# Nanobody design against Hexamita inflata dTMP kinase

An arginine projecting from a helix, close to exposed leucines, marked the site on Hexamita inflata dTMP kinase where a nanobody was placed. All structures and effects described here were computed, and none was measured.

Target sequence: MPGQFIVVEGLDRCGKDTQINLLLQSMPDAIKFNFPNEQLESGRKCRQYLLQQIQLTDFEINELYALNRRETMPEIVKLLNENKTVICSRYAFSGVAYTSAKGNMTLEEALQADKGILIPNITLFIYSEPKDIQQRFNGNDRYENVEFQEKVLNQFRQIKNHRGVGQWKEILVNKGIEETFKEVKQAIQECTETGVKYGLFE

Starting nanobody: QVQLQESGGGLVQAGGSLRLSCAGSGRTIDDYEMAWFRQAPGKEREFVSSINSDGTDTVYRDSVKGRFTIARDNAANAVYLQMNSLKPEDTAVYYCAAVDLAIPAVYWGQGTQVTVSS

Modelled complex:
């Protein structure tokens, strides 16, 4: 039976990484994947961009992240065909949502570079309402933590309804870590999709 | 989101040494690339050094190579910058940064002043 490609998405500060850690503990044979894949030159260039060692436009960095994901697909396919479950912390959906939320590219423009890569068997979107994060803001941080996260949430909801995204489960964090994890496990247990499926956003 | 707080700055004579610390809180630093930047008065912020998540790959600005050493201690949730053979041109506010490559995002500390007197 082929492995599952599980993507865990979420807003900043919503407990996504806690849930991923719990999930990995419950599935010791699962392989965790992070993007960008720094074994590839494209992923190392993404790091160089963030460390201000090279300069790229918003379009160019979006293309570079998408290239890195596309170049990584054979590695993930191999794992799935070896009956390994892959748990991916953020995927193209984060790239598209955060890029479009900045306002310099539309959602449709931002997603073009990722068309045709793997569709996750299930995407778990873990979020808290942005205003419940209760982050103080000033001129140094701007209002991006709350207002920006609201824009990001809106972009994720548009992505959820886009063609070619696969099974999507929104999980609101409002009852604590253990209750959220029960929902995470239940969503995965109810997912019958397995194995390789191409055609993201198509 | 990780919160970062630098410490260990101060006034030191040329040729001296300082060790900067950057304590993480709110989240572990385990999955972040960690970096030091600095900003001298009237200048743009510039890269100093970085270290990948497992500590196996370090990068240094040419002007500090051989004098500065970056290190991380994931168990202590901290990153350090050992600065030796300090020169007046090393005078700056030093910032710790955590890099989330996946979003992407960079989370900054508040900075610590290093002043190297002749």
């Amino acid at each position: 039976m082929p492995g599952q490609f599980i993507v865990v998405e979420g807003l900043d500060r919503c407990g996504k990484d806690t849930q991923i850690n719990l999930l990995l503990q419950s599935m010791p044979d699962a392989i965790k994947f992070n993007f960008p894949n720094e074994q590839l030159e494209s992923g190392r260039k993404c790091r160089q961009y963030l460390l201000q060692q090279i300069q790229l436009t918003d379009f160019e960095i979006n293309e570079l992240y998408a290239l890195n994901r596309r170049e990584t697909m054979p590695e993930i396919v191999k794992l799935l065909n070896e009956n390994k479950t892959v748990i991916c912390s953020r995927y193209a959906f984060s790239g598209v949502a955060y890029t479009s939320a900045k306002g310099n590219m539309t959602l449709e423009e931002a997603l073009q570079a990722d068309k045709g890569i793997l569709i996750p068997n299930i995407t778990l979107f873990i979020y808290s309402e942005p205003k419940d994060i209760q982050q103080r803001f000033n001129g140094n941080d701007r209002y991006e933590n709350v207002e920006f996260q609201e824009k990001v949430l809106n972009q994720f909801r548009q992505i959820k309804n886009h063609r070619g995204v696969g099974q999507w489960k929104e999980i609101l964090v409002n009852k604590g870590i253990e209750e959220t994890f029960k929902e995470v496990k239940q969503a995965i247990q109810e997912c019958t999709e397995t194995g390789v499926k191409y055609g993201l956003f198509e | 989101q990780v919160q970062l707080q630098e410490s260990g700055g101060g006034l030191v004579q040329a040729g001296g040494s300082l060790r900067l610390s950057c304590a993480g809180s709110g989240r572990t630093i385990d999955d972040y690339e960690m970096a030091w930047f600095r900003q001298a008065p009237g200048k743009e912020r510039e890269f100093v050094s970085s270290i990948n998540s497992d500590g196996t790959d370090t990068v240094y600005r040419d002007s500090v190579k051989g004098r500065f050493t970056i290190a991380r201690d994931n168990a202590a949730n901290a990153v350090y910058l050992q600065m030796n053979s300090l020169k007046p041109e090393d005078t700056a506010v030093y910032y710790c940064a955590a890099v989330d490559l996946a979003i992407p995002a960079v989370y900054w500390g508040q900075g610590t002043q290093v002043t190297v007197s002749s």

Residues are numbered sequentially along each chain, not by an antibody scheme. At the start, the binder's CDR3 lay against target Leu50, Tyr65 and Tyr98, while its framework Phe37 and Phe47 covered target Leu51. Each variant was made from, and compared with, the best design so far, called the working design.

## 1. p.Leu101Arg

One would expect the p.Leu101Arg variant to bind about as tightly as the working design, which stayed in place. Binder Leu101, in CDR3, packed against target Pro36, Glu38, Arg47 and Leu50, and its backbone hydrogen-bonded to Tyr65. Arginine formed a salt bridge with Glu38, but lost Leu50 and brought positive charge near Arg47. The pose also shifted, and the gains and losses may have cancelled.

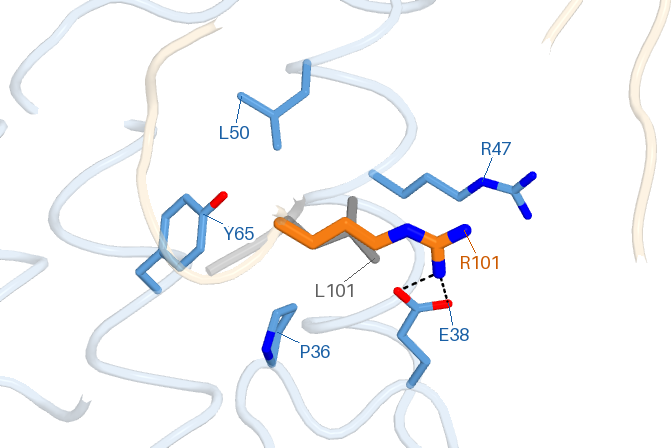
p.Leu101Arg with the old side chain in gray, the new one in orange, and target Pro36, Glu38, Arg47, Leu50 and Tyr65 in blue. The close-ups each come from a single predicted structure, whose polar contacts are dashed; the text counts only contacts that most of the models share.

## 2. p.Tyr107Gly

The predicted effect of p.Tyr107Gly was to reduce binding. Binder Tyr107, at the end of CDR3, had hydrogen-bonded to target Asp12. Glycine cannot supply that side-chain bond and may also have loosened the loop, although the variant could not be placed reliably enough to tell.

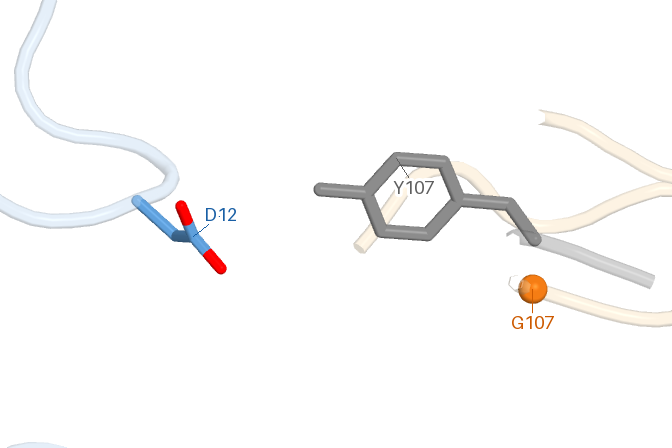
p.Tyr107Gly beside target Asp12.

## 3. p.Leu101Phe

Modeling suggested that the binder lost affinity upon p.Leu101Phe. No trustworthy complex emerged. A rigid ring may have fitted less readily than leucine between target Pro36, Arg47 and Leu50.

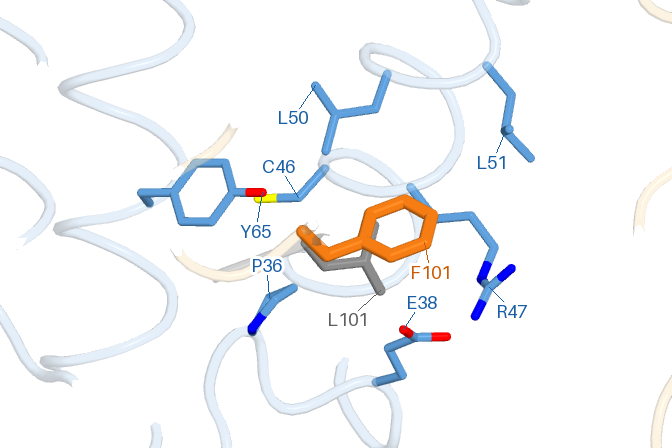
p.Leu101Phe among target Pro36, Glu38, Arg47, Leu50 and Tyr65.

## 4. p.Ile103Arg

The short version for p.Ile103Arg: likely much worse binding. Binder Ile103, in CDR3, had rested against target Tyr98. The variant's placement was uncertain, but arginine plausibly spoiled that nonpolar contact and put positive charge near target Arg90.

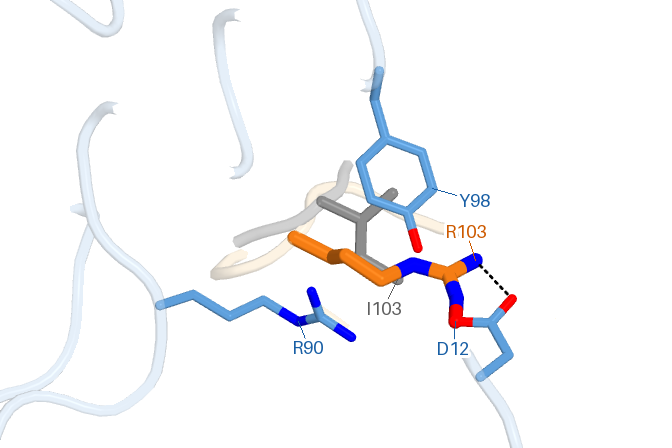
p.Ile103Arg with target Asp12, Arg90 and Tyr98.

## 5. p.Leu101Tyr

Predicted binding worsened sharply with p.Leu101Tyr. As with phenylalanine, the model settled on no reliable arrangement. Tyrosine's hydroxyl lengthens the ring and is costly to bury without a partner, which could explain the larger penalty in the space leucine had filled.

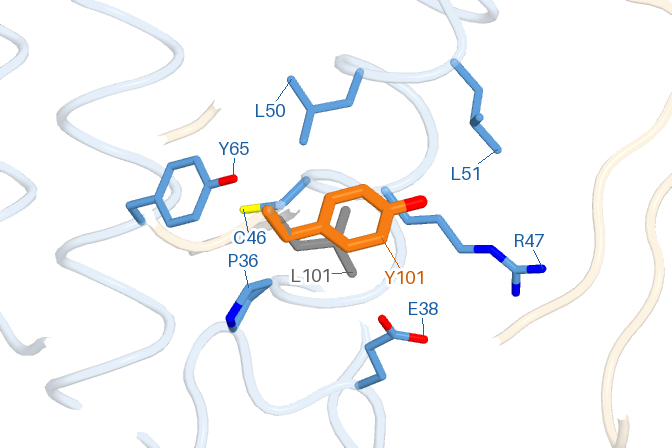
p.Leu101Tyr among target Pro36, Glu38, Arg47, Leu50 and Tyr65.

## 6. p.Leu101Phe and p.Pro104Glu

The variant combining p.Leu101Phe and p.Pro104Glu lost predicted affinity. Here binder Phe101 kept all of leucine's partners. Glu104, in CDR3, retained proline's contacts with target Leu50 and Tyr65, reached Ile61 and formed a salt bridge with Lys102. These contacts did not explain the loss. Phenylalanine had already been unfavorable alone, so glutamate's own effect remained unclear.

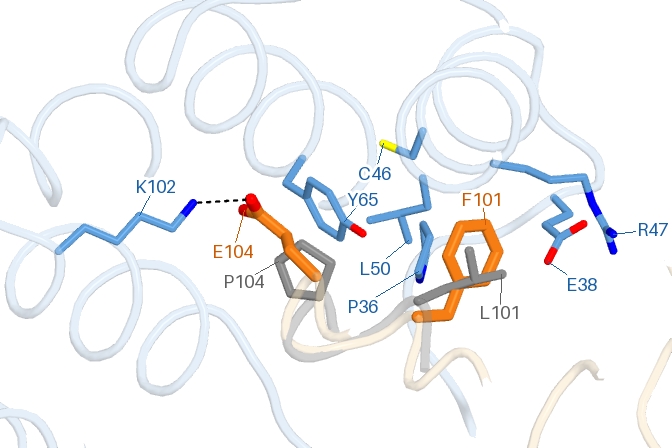
p.Leu101Phe and p.Pro104Glu with target Pro36, Arg47, Leu50, Tyr65 and Lys102.

## 7. p.Ala102Ile

One would expect the p.Ala102Ile variant to bind far more weakly than the working design. Binder Ala102, in CDR3, had only grazed target Phe35, Pro36 and Arg90. The isoleucine variant could not be positioned with confidence, perhaps because the apparent gap was too small for a branched side chain.

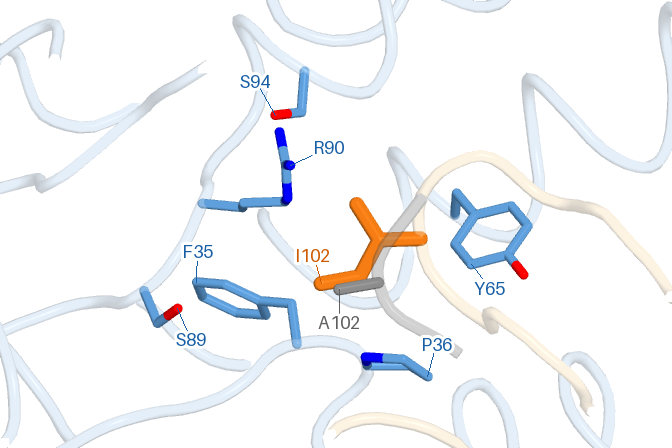
p.Ala102Ile near target Phe35, Pro36 and Arg90.

## 8. p.Ser50Trp

What p.Ser50Trp did to predicted binding was improve it greatly, and this variant became the working design. Binder Ser50, in CDR2, had scarcely reached target Leu51. Tryptophan packed against both Leu51 and Arg47, a pairing that suits a broad ring able to cover a leucine and lie along an arginine. Binder Glu33 lost its salt bridge with Arg47, but the added packing apparently outweighed that.

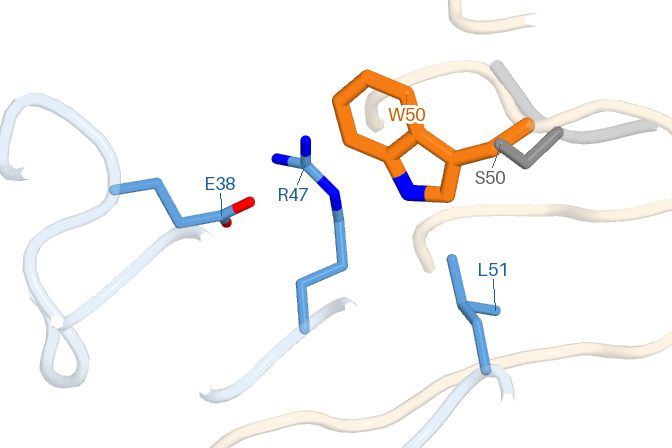
p.Ser50Trp with target Glu38, Arg47 and Leu51.

## 9. p.Ala102Pro

Modeling suggested a large loss of affinity upon p.Ala102Pro. In the working design, binder Ala102 now lay against target Arg90. Proline kept that contact and added Phe35, while binder Asp31 gained a salt bridge with target Lys32. The extra contacts did not account for the result. Proline may have strained the loop or, like isoleucine, been too bulky.

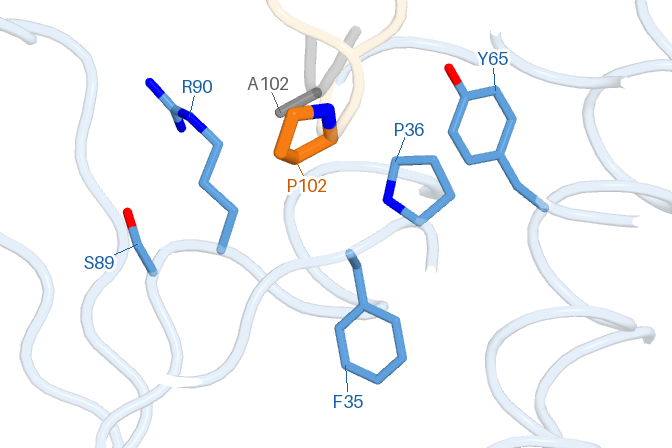
p.Ala102Pro near target Phe35, Pro36 and Arg90.

## 10. p.Leu101Ile

The short version for p.Leu101Ile: likely worse binding. Isoleucine kept most of leucine's contacts but no longer reached target Glu38. Binder Glu33 regained its salt bridge with target Arg47, while binder Phe47 lost contact with target Gln53. Branching next to the backbone probably filled this space less well.

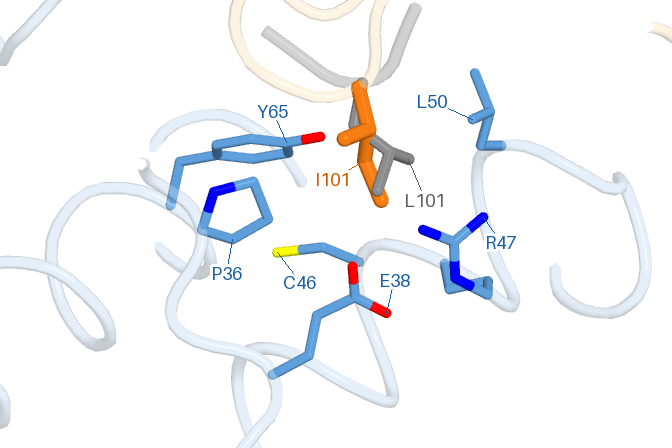
p.Leu101Ile among target Pro36, Glu38, Arg47, Leu50 and Tyr65.

## 11. p.Tyr107Asp

Binding was predicted to worsen with p.Tyr107Asp. Binder Tyr107 by now only brushed target Asp12, and aspartate put a like charge beside it. Binder Phe47 also parted from target Gln53. Repulsion may have contributed, but glycine had been unfavorable too, suggesting that the tyrosine itself was useful, perhaps in supporting the loop.

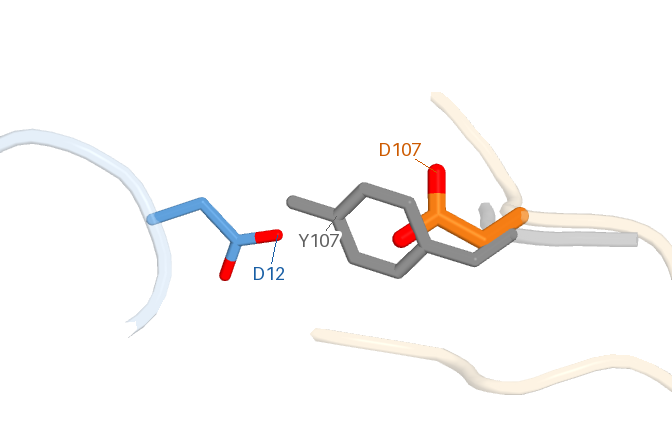
p.Tyr107Asp near target Asp12, with the old binder superimposed on the new pose.

## 12. p.Pro104Ile

The p.Pro104Ile variant gained predicted affinity and became the working design. Binder Pro104 had packed against target Leu50, whereas isoleucine lay against Tyr65 and made a backbone hydrogen bond to Lys102. In CDR1, binder Gly26 gained a backbone hydrogen bond to target Arg13, and binder Arg27 a salt bridge with target Asp17. Removing proline's constraint may have let the binder settle more comfortably.

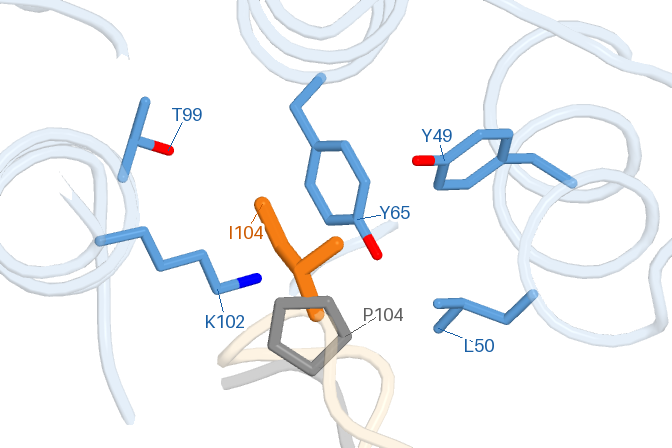
p.Pro104Ile with target Leu50, Tyr65 and Lys102.

## 13. p.Trp50Ser and p.Ala102Pro

One would expect the variant carrying p.Trp50Ser and p.Ala102Pro to bind much more weakly than the working design. No dependable complex was obtained. It removed the ring covering target Arg47 and Leu51 and reintroduced proline near Arg90. Earlier variants argued against both mutations, though their shares here could not be separated.

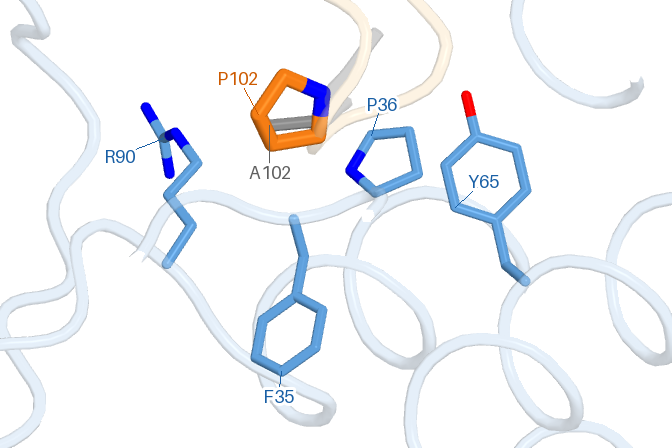
p.Ala102Pro with target Phe35, Pro36, Tyr65 and Arg90.

## 14. p.Leu101Met and p.Ile104Ala

Together, p.Leu101Met and p.Ile104Ala improved predicted binding, and both passed into the working design. Binder Met101 kept leucine's contacts and also reached target Cys46, as a flexible, unbranched chain might. Ala104 still touched target Tyr65, but the backbone hydrogen bond to Lys102 disappeared, as did that between binder Gly26 and target Arg13. Neither mutation was tested alone, so the gain belonged to the pair.

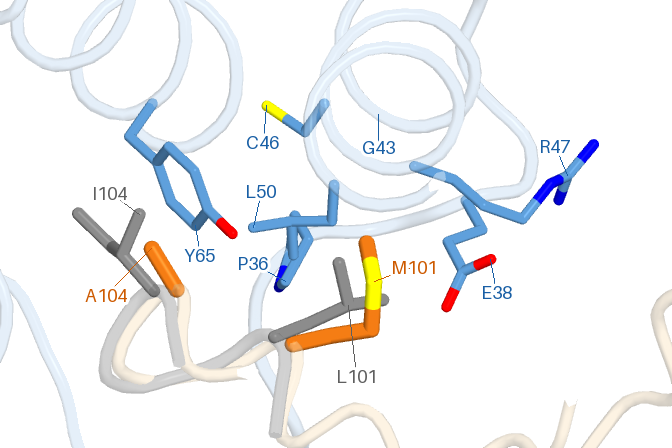
p.Leu101Met and p.Ile104Ala with target Pro36, Glu38, Cys46, Arg47, Leu50 and Tyr65.

## 15. p.Ala105Ile

Modeling suggested that the binder retained its affinity upon p.Ala105Ile, and the mutation was not carried forward. Binder Ala105, in CDR3, had made only glancing contact with target Leu50. Isoleucine packed against target Tyr98, and binder Ala104 gained contact with Leu50, yet this extra packing brought no clear benefit.

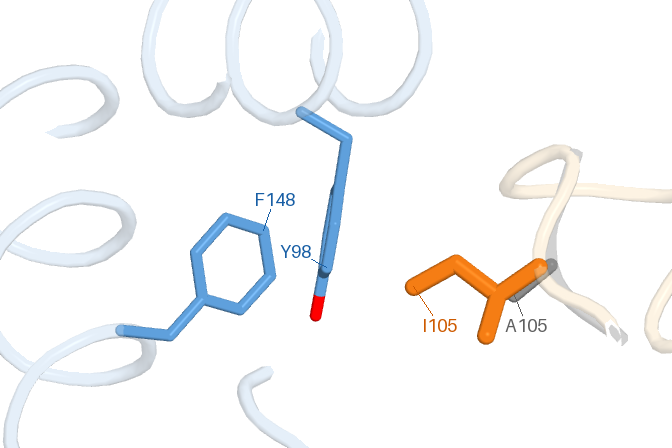
p.Ala105Ile near target Tyr98 and Phe148.

## The final design

The best design overall was variant 14, which differed from the start by p.Ser50Trp, p.Leu101Met and p.Pro104Ala. Its interface was modeled with confidence, and it was predicted to bind far better than the starting nanobody.

Final sequence: QVQLQESGGGLVQAGGSLRLSCAGSGRTIDDYEMAWFRQAPGKEREFVSWINSDGTDTVYRDSVKGRFTIARDNAANAVYLQMNSLKPEDTAVYYCAAVDMAIAAVYWGQGTQVTVSS

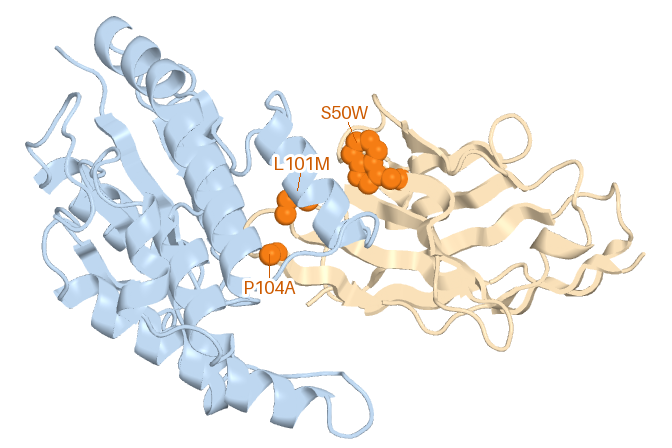
The final complex, with the target in pale blue, the binder in pale orange and side chains that differ from the start as orange spheres.

## What the target wants from a binder

The predictions favored covering target Arg47 and Leu51 with tryptophan at binder position 50, alongside framework Phe37 and Phe47, which also lay on Leu51. At binder position 101 they favored leucine or, together with Ala104, methionine, reaching among target Pro36, Glu38, Arg47 and Leu50 while the backbone bonded to Tyr65. Elsewhere in CDR3 they favored a small alanine at 102 beside target Arg90, a nonpolar isoleucine at 103 against Tyr98, isoleucine or (with Met101) alanine at 104 against Tyr65, and tyrosine at 107.

They argued against aromatic rings or isoleucine at 101, isoleucine or proline at 102, arginine at 103, and glycine or aspartate at 107. Well-fitted packing appeared to matter most, since a new salt bridge or an extra contact did not by itself ensure better predicted binding.